Nanobody design against a bacterial MaoC-like acyl dehydratase

The target, a MaoC-like acyl dehydratase or possibly one domain of it: MEIGEVLPEFTCPPVTRTQLALFAGASGDHNPIHVDEDAAKASGLPGAIIHGMLSMAVLGQLVTGWVPQKNLRSFATRFAAMNYPGDAIICRGKVVGKCQEGGENLVDLELEAWNSRGEKTLAGSARVMLS

The starting nanobody, numbered sequentially along the chain: EVQLQASGGGFVQPGGSLRLSCAASGATSSTYFMGWFRQAPGKEREFVSAISSGFLGLHYYADSVKGRFTISRDNSKNTVYLQMNSLRAEDTATYYCAWGRRFPGRGSFEYWGQGTQVTVSS

Co-folded model of the target and the binder:
Amino acid sequence: MEIGEVLPEFTCPPVTRTQLALFAGASGDHNPIHVDEDAAKASGLPGAIIHGMLSMAVLGQLVTGWVPQKNLRSFATRFAAMNYPGDAIICRGKVVGKCQEGGENLVDLELEAWNSRGEKTLAGSARVMLS
Amino acid sequence: EVQLQASGGGFVQPGGSLRLSCAASGATSSTYFMGWFRQAPGKEREFVSAISSGFLGLHYYADSVKGRFTISRDNSKNTVYLQMNSLRAEDTATYYCAWGRRFPGRGSFEYWGQGTQVTVSS
């Protein structure tokens, strides 16, 4: 791996209302702004929004689809913009650093997620071990 | 052991469409990728498209096919489809279905189908 090398980019298709309902049940985040359009609008949002944790899980798959999960040493994200149920989520990643620690070859990644309207929704970083 | 059966290849004129299918059997993992690679004579095998298993079907495309090819799946049949539209002569190749638990590059896919020929010519 060389600095500047890119990970396989992917697109998550628009998250369906069924998927949102299943995620709300599994995560325990039952906030109506994620599942009820009227409740979201009453709260001052333009419509229902996708759970931040679901968006993070999507971005994390950029790394876990690339290397075994046991090789993931750190994963952090910063929320930047919202996703809505009609949005696709586009995830990109690139190598921004390399180092060797404790006999392990480590790679630092810069990660980003974008909605289909062209807004960056997550900025992330990860450190992975490559054997 | 995963067995892959690919079908749907054929001959088509430029601008035409084809749909490839790949059915998988014998898979025991709940987390995996299925996808398509292609190889033209005298060229190396190259990635085309892939889709992830599980709750969200993440779609991967090579730059050369974005906007023209669409990958999809039918979980009830363990089958992945590649809809190929706006075909060009450069798309002529043997198309191989592949299955793997990770997507870190060329050698990461663990099982391969026999291939199906796609020929785009006037």
């Amino acid at each position: 791996m060389e600095i500047g090398e890119v990970l396989p980019e992917f697109t998550c298709p628009p998250v369906t209302r069924t998927q949102l309902a299943l995620f709300a049940g599994a995560s325990g985040d039952h906030n109506p702004i994620h599942v009820d359009e009227d409740a979201a609008k009453a709260s001052g949002l333009p419509g229902a929004i996708i759970h931040g944790m679901l968006s993070m899980a999507v971005l994390g798959q950029l790394v876990t689809g690339w290397v075994p999960q046991k090789n993931l040493r750190s994963f952090a994200t910063r929320f930047a913009a919202m996703n809505y149920p009609g949005d696709a989520i586009i995830c990109r990643g690139k190598v921004v650093g390399k180092c060797q620690e404790g006999g392990e070859n480590l790679v630092d990644l810069e990660l980003e997620a974008w909605n289909s309207r062209g807004e960056k929704t997550l900025a992330g970083s990860a450190r992975v071990m490559l054997s | 052991e995963v067995q892959l059966q690919a079908s749907g290849g054929g001959f088509v004129q430029p601008g035409g469409s084809l749909r490839l299918s790949c059915a998988a059997s014998g898979a025991t993992s709940s987390t995996y990728f299925m996808g398509w690679f292609r190889q033209a004579p005298g060229k190396e095998r190259e990635f085309v498209s892939a889709i992830s298993s599980g709750f969200l079907g993440l779609h991967y495309y090579a730059d050369s096919v974005k906007g023209r090819f669409t990958i999809s799946r039918d979980n009830s049949k363990n089958t992945v489809y590649l809809q190929m539209n706006s075909l060009r002569a450069e798309d002529t190749a043997t198309y191989y279905c592949a299955w793997g638990r990770r997507f870190p590059g060329r050698g990461s896919f663990e099982y391969w189908g026999q291939g199906t020929q796609v020929t785009v010519s006037s």

All structures and binding outcomes here were computed, not measured.

The first trial, L58E in the nanobody's CDR2, gave a large predicted loss. Leu58 had rested against the target's strand residues Phe10 and Cys12 and its helix residue Gln61, whereas the glutamate variant could not be placed reliably. Burying a carboxylate against that mostly nonpolar patch was probably too costly. The starting design remained the baseline.

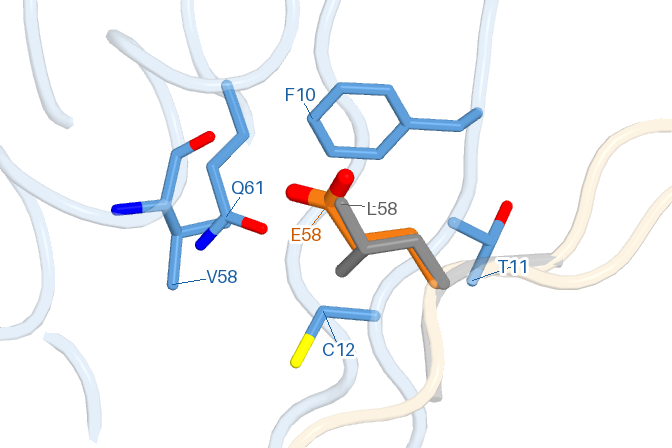
L58E laid onto the baseline pose near target Phe10, Cys12 and Gln61, with the old side chain gray, the new one orange and target residues blue. Throughout, dashed lines are the polar contacts of just the one model drawn; only those that persist from model to model count as bonds in the text.

F103M, in CDR3, was favored by the calculation and became the baseline. Like the phenylalanine before it, Met103 touched target Pro8 and made a backbone-to-backbone hydrogen bond with target Gly65. A flexible chain may have fitted more easily than a rigid ring, but the unchanged contacts did not explain the gain.

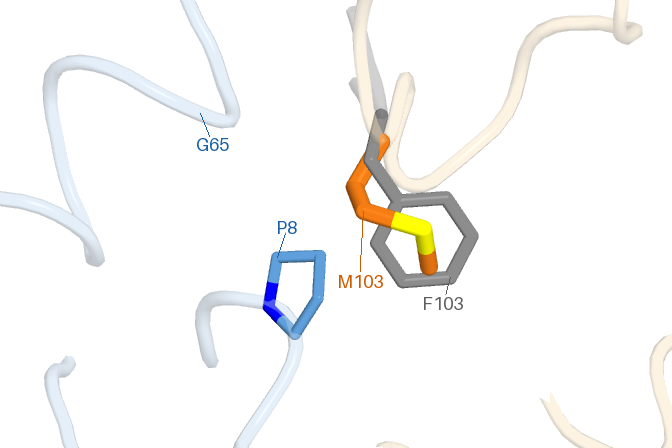
F103M beside target Pro8 and Gly65.

Pairing F55H in CDR2 with M103Y was strongly disfavored. Phe55 had packed against the target's helical Gln19 and Leu22 and hydrogen-bonded to the Gln19 backbone, while Met103 held Pro8 and Gly65. The variant had no dependable binding mode. Both replacements brought polar groups to hydrophobic contacts, and either could have been responsible.

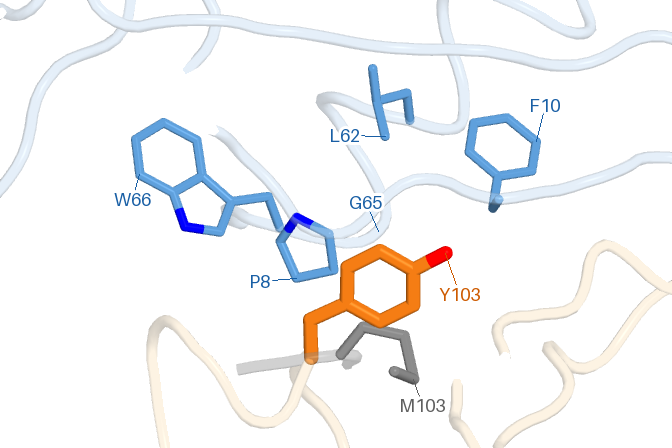
M103Y with target Pro8, Phe10, Leu62, Gly65 and Trp66.

A large predicted loss followed from H59D with R106I. In the baseline, His59 of CDR2 paired its backbone with target Thr11 and leaned on Pro13, and Arg106 of CDR3 formed a salt bridge with target Glu5. The variant's position was uncertain. Isoleucine cannot make that salt bridge, and aspartate offers a proline little surface to pack against, so both were plausible causes.

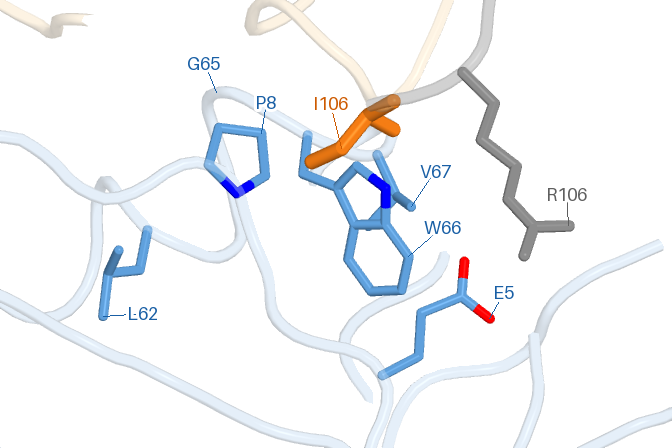
R106I laid onto the baseline pose, with target Glu5, Pro8 and Trp66.

M103L together with R106H was expected to hurt badly. No convincing complex emerged to show what became of the Met103 contacts or the Arg106 salt bridge. Leucine is branched and less adaptable than methionine, while histidine is shorter than arginine and mostly uncharged. Both failed variants at position 106 gave up the charge facing target Glu5, but each carried another replacement, leaving its importance unproven.

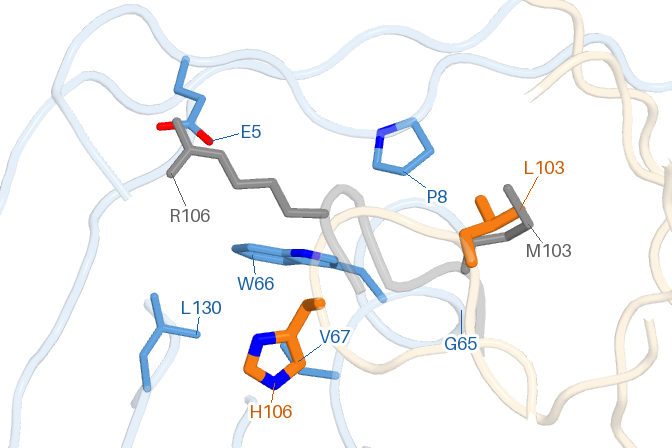
M103L and R106H laid onto the baseline pose, with target Glu5, Pro8, Gly65 and Trp66.

P104R, in CDR3, brought a predicted gain and joined Met103 in the baseline. Pro104 had made no consistent contact, whereas Arg104 lay against target Trp66 at the end of a helix. Arginine's long chain and flat, charged tip suit an aromatic ring, which may account for the gain. Removing proline could also have relaxed the loop.

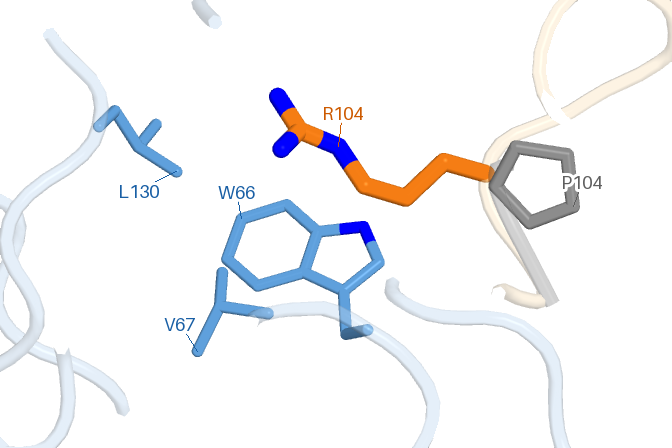
P104R near target Trp66, Val67 and Leu130.

The calculation strongly disfavored the CDR2 pair L56P and L58I. Leu56 had touched only target Cys12, and Pro56 added Leu54 and Val58, while Ile58 kept the partners of Leu58. However, the nanobody's Phe55 lost its hydrogen bond to the backbone of target Gln19. Proline or the beta-branched isoleucine may have distorted the loop, at a cost the extra packing did not repay.

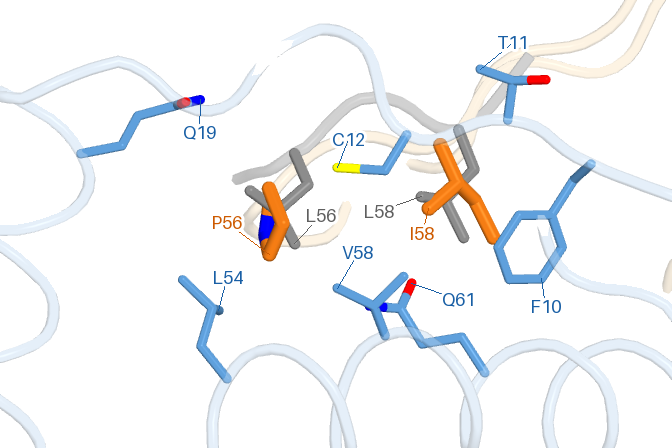
L56P and L58I among target Phe10, Cys12, Gln19, Leu54, Val58 and Gln61.

At the same positions, L56K with L58Q produced a large predicted loss. The leucines had covered target Phe10, Cys12 and Gln61 between them, and without them the nanobody found no well-defined placement. As with L58E, the likely problem was polar groups shedding water to meet a greasy surface, though the two effects could not be separated.

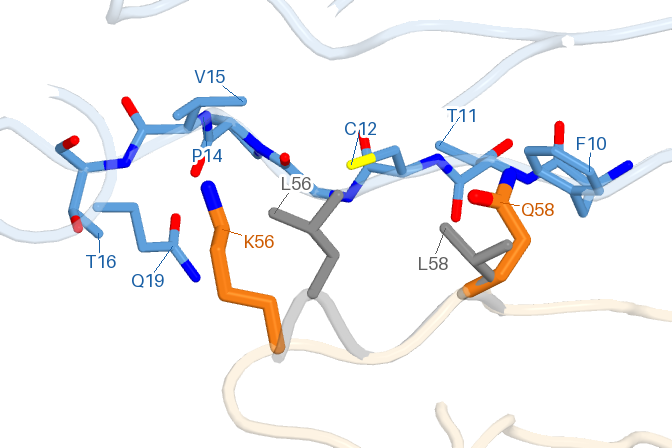
L56K and L58Q laid onto the baseline pose, with target Phe10, Cys12, Val15 and Gln19.

R102P, in CDR3, was heavily disfavored. Arg102 had hydrogen-bonded to the backbone of target Thr64 and packed against the loop residues Val67 and Pro68. The proline variant yielded no trustworthy complex. Proline has little reach and restricts the backbone, so it may have both vacated that surface and displaced the neighboring Met103.

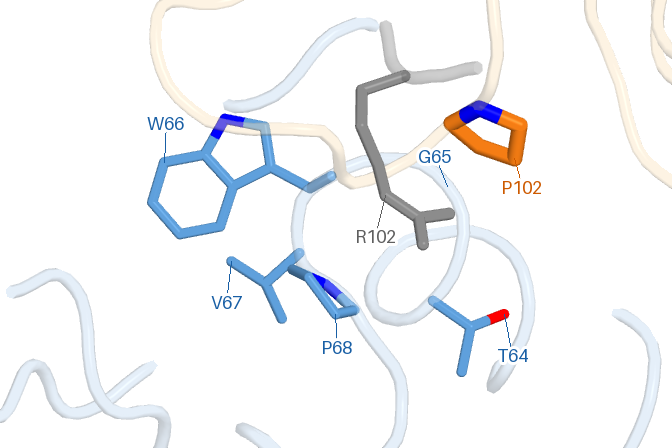
R102P laid onto the baseline pose, beside target Thr64 through Pro68.

On its own, L56D was also expected to hurt greatly. Where Leu56 had met target Cys12, no reliable arrangement was found with aspartate. This trial isolated position 56 and suggested that a short, charged side chain is poorly suited to its hydrophobic surroundings.

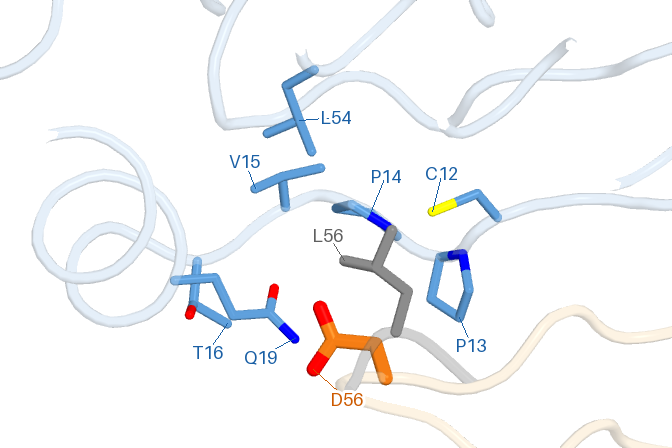
L56D laid onto the baseline pose, near target Cys12, Val15, Gln19 and Leu54.

With R104V came a large predicted loss. Val104 still touched target Trp66, as arginine had, and added packing on Pro8 and a backbone-to-backbone hydrogen bond with Gly65. These contacts did not explain the outcome, though valine does lack arginine's charge and length. Arg104 stayed in the baseline.

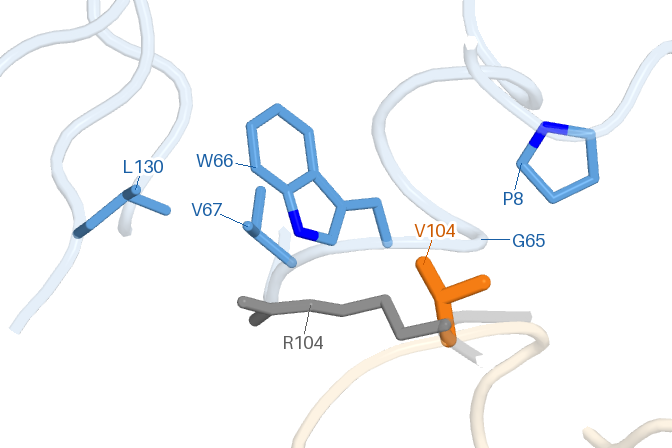
R104V with target Pro8, Gly65 and Trp66.

F33G, in CDR1, was sharply disfavored by the calculation. Phe33 had covered target Gly65, and glycine made no lasting contact. The nanobody's Met103 also lost both its Pro8 packing and its hydrogen bond to Gly65, while Arg104 came to touch Pro8. The ring therefore seemed to support CDR3 as well as contact the target.

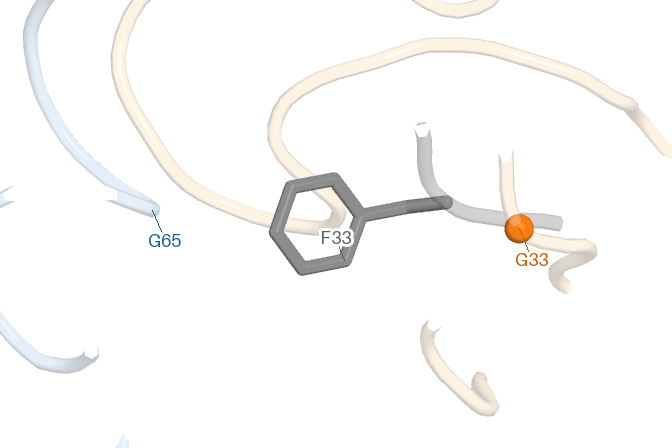
F33G opposite target Gly65.

The CDR2 combination of L56W and H59Y was expected to help, and both replacements entered the baseline. Leu56 had reached only target Cys12, but Trp56 also met Val15 and the helical Gln19, Phe23, Leu54 and Val58. Tyr59 kept histidine's backbone pairing with Thr11 and its contact with Pro13, and added packing on Thr11. The indole appeared to fill a hydrophobic pocket that leucine had left largely empty, but neither replacement was tested alone, so the gain belongs to the pair.

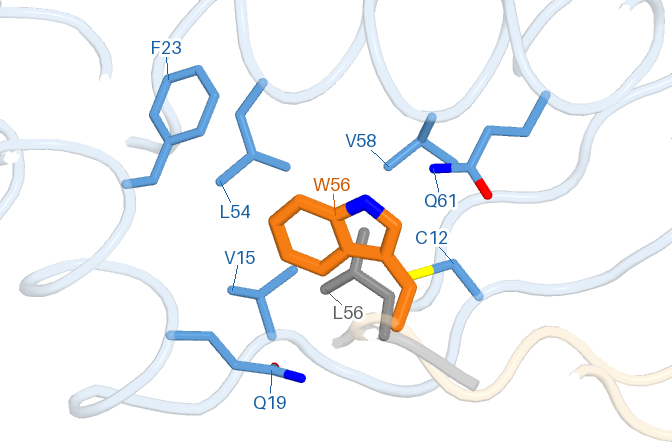
L56W among target Cys12, Val15, Gln19, Phe23, Leu54 and Val58.

Y59Q with M103I led to a large predicted loss. Gln59 retained the backbone pairing and the Pro13 contact but no longer packed on target Thr11. Ile103 kept methionine's contacts and added packing on Gly65. Nearby, Arg104 gained a salt bridge with target Glu5, a hydrogen bond to the Val6 backbone and contact with Pro8, while Arg102 left Val67. Losing the aromatic ring or rearranging CDR3 may have outweighed those additions, but the contacts did not settle which.

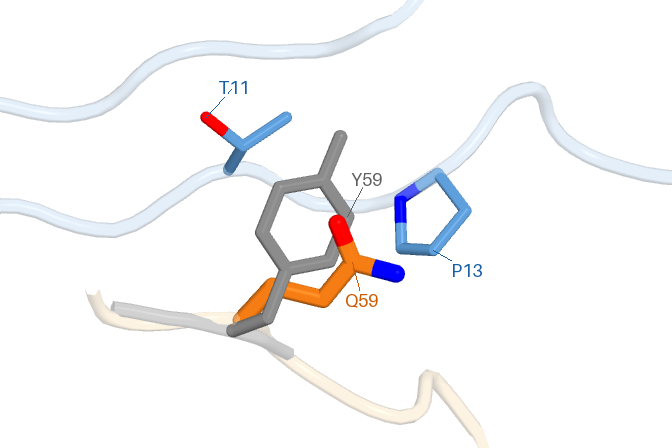
Y59Q beside target Thr11 and Pro13.

R102Y left the prediction essentially unchanged, so the baseline kept arginine. Tyr102 gave up the hydrogen bond to target Thr64, kept Val67 and Pro68, and spread onto Gly65 and Trp66, while Arg104 gained a hydrogen bond to the Trp66 backbone. The trade appeared roughly even. Set beside R102P, this suggested that the position needs reach or an unconstrained backbone more than a positive charge.

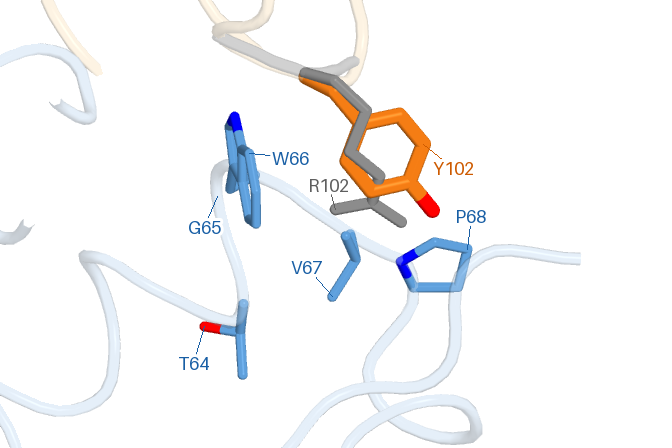
R102Y along target Thr64 through Pro68.

The best design carried F103M, P104R, L56W and H59Y. It had a confidently modelled interface and a large predicted gain over the start.

Its sequence: EVQLQASGGGFVQPGGSLRLSCAASGATSSTYFMGWFRQAPGKEREFVSAISSGFWGLYYYADSVKGRFTISRDNSKNTVYLQMNSLRAEDTATYYCAWGRRMRGRGSFEYWGQGTQVTVSS

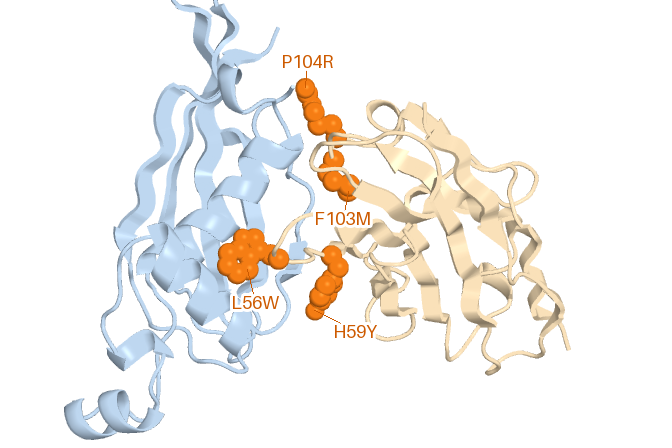
The final complex, with the target pale blue, the nanobody pale orange and the side chains that differ from the start as orange spheres.

For this target, the predictions favor a hydrophobic CDR2. That means Phe55 against target Gln19 and Leu22, a large aromatic such as Trp56 in the pocket lined by Cys12, Val15, Phe23, Leu54 and Val58, and Leu58 over Phe10, Cys12 and Gln61. They favor a ring at position 59, with its backbone paired to target Thr11, although Tyr59 and Trp56 were supported only together. The framework's Tyr60, lying along target Pro8 to Phe10, and Lys66, salt-bridged to Glu9, were present in both the starting and final interfaces but were never varied.

Around target Thr64 to Pro68, the predictions favor a bulky Phe33 over Gly65, arginine or tyrosine at 102, a flexible methionine at 103 with its backbone bonded to Gly65, and arginine at 104 against Trp66. Keeping Arg106 is the cautious choice, though its salt bridge was not part of the final interface. They disfavor acidic side chains at 56 and 58, glycine at 33, proline at 102 and valine at 104. Extra contacts alone were a poor guide, since several variants gained them and still showed large predicted losses.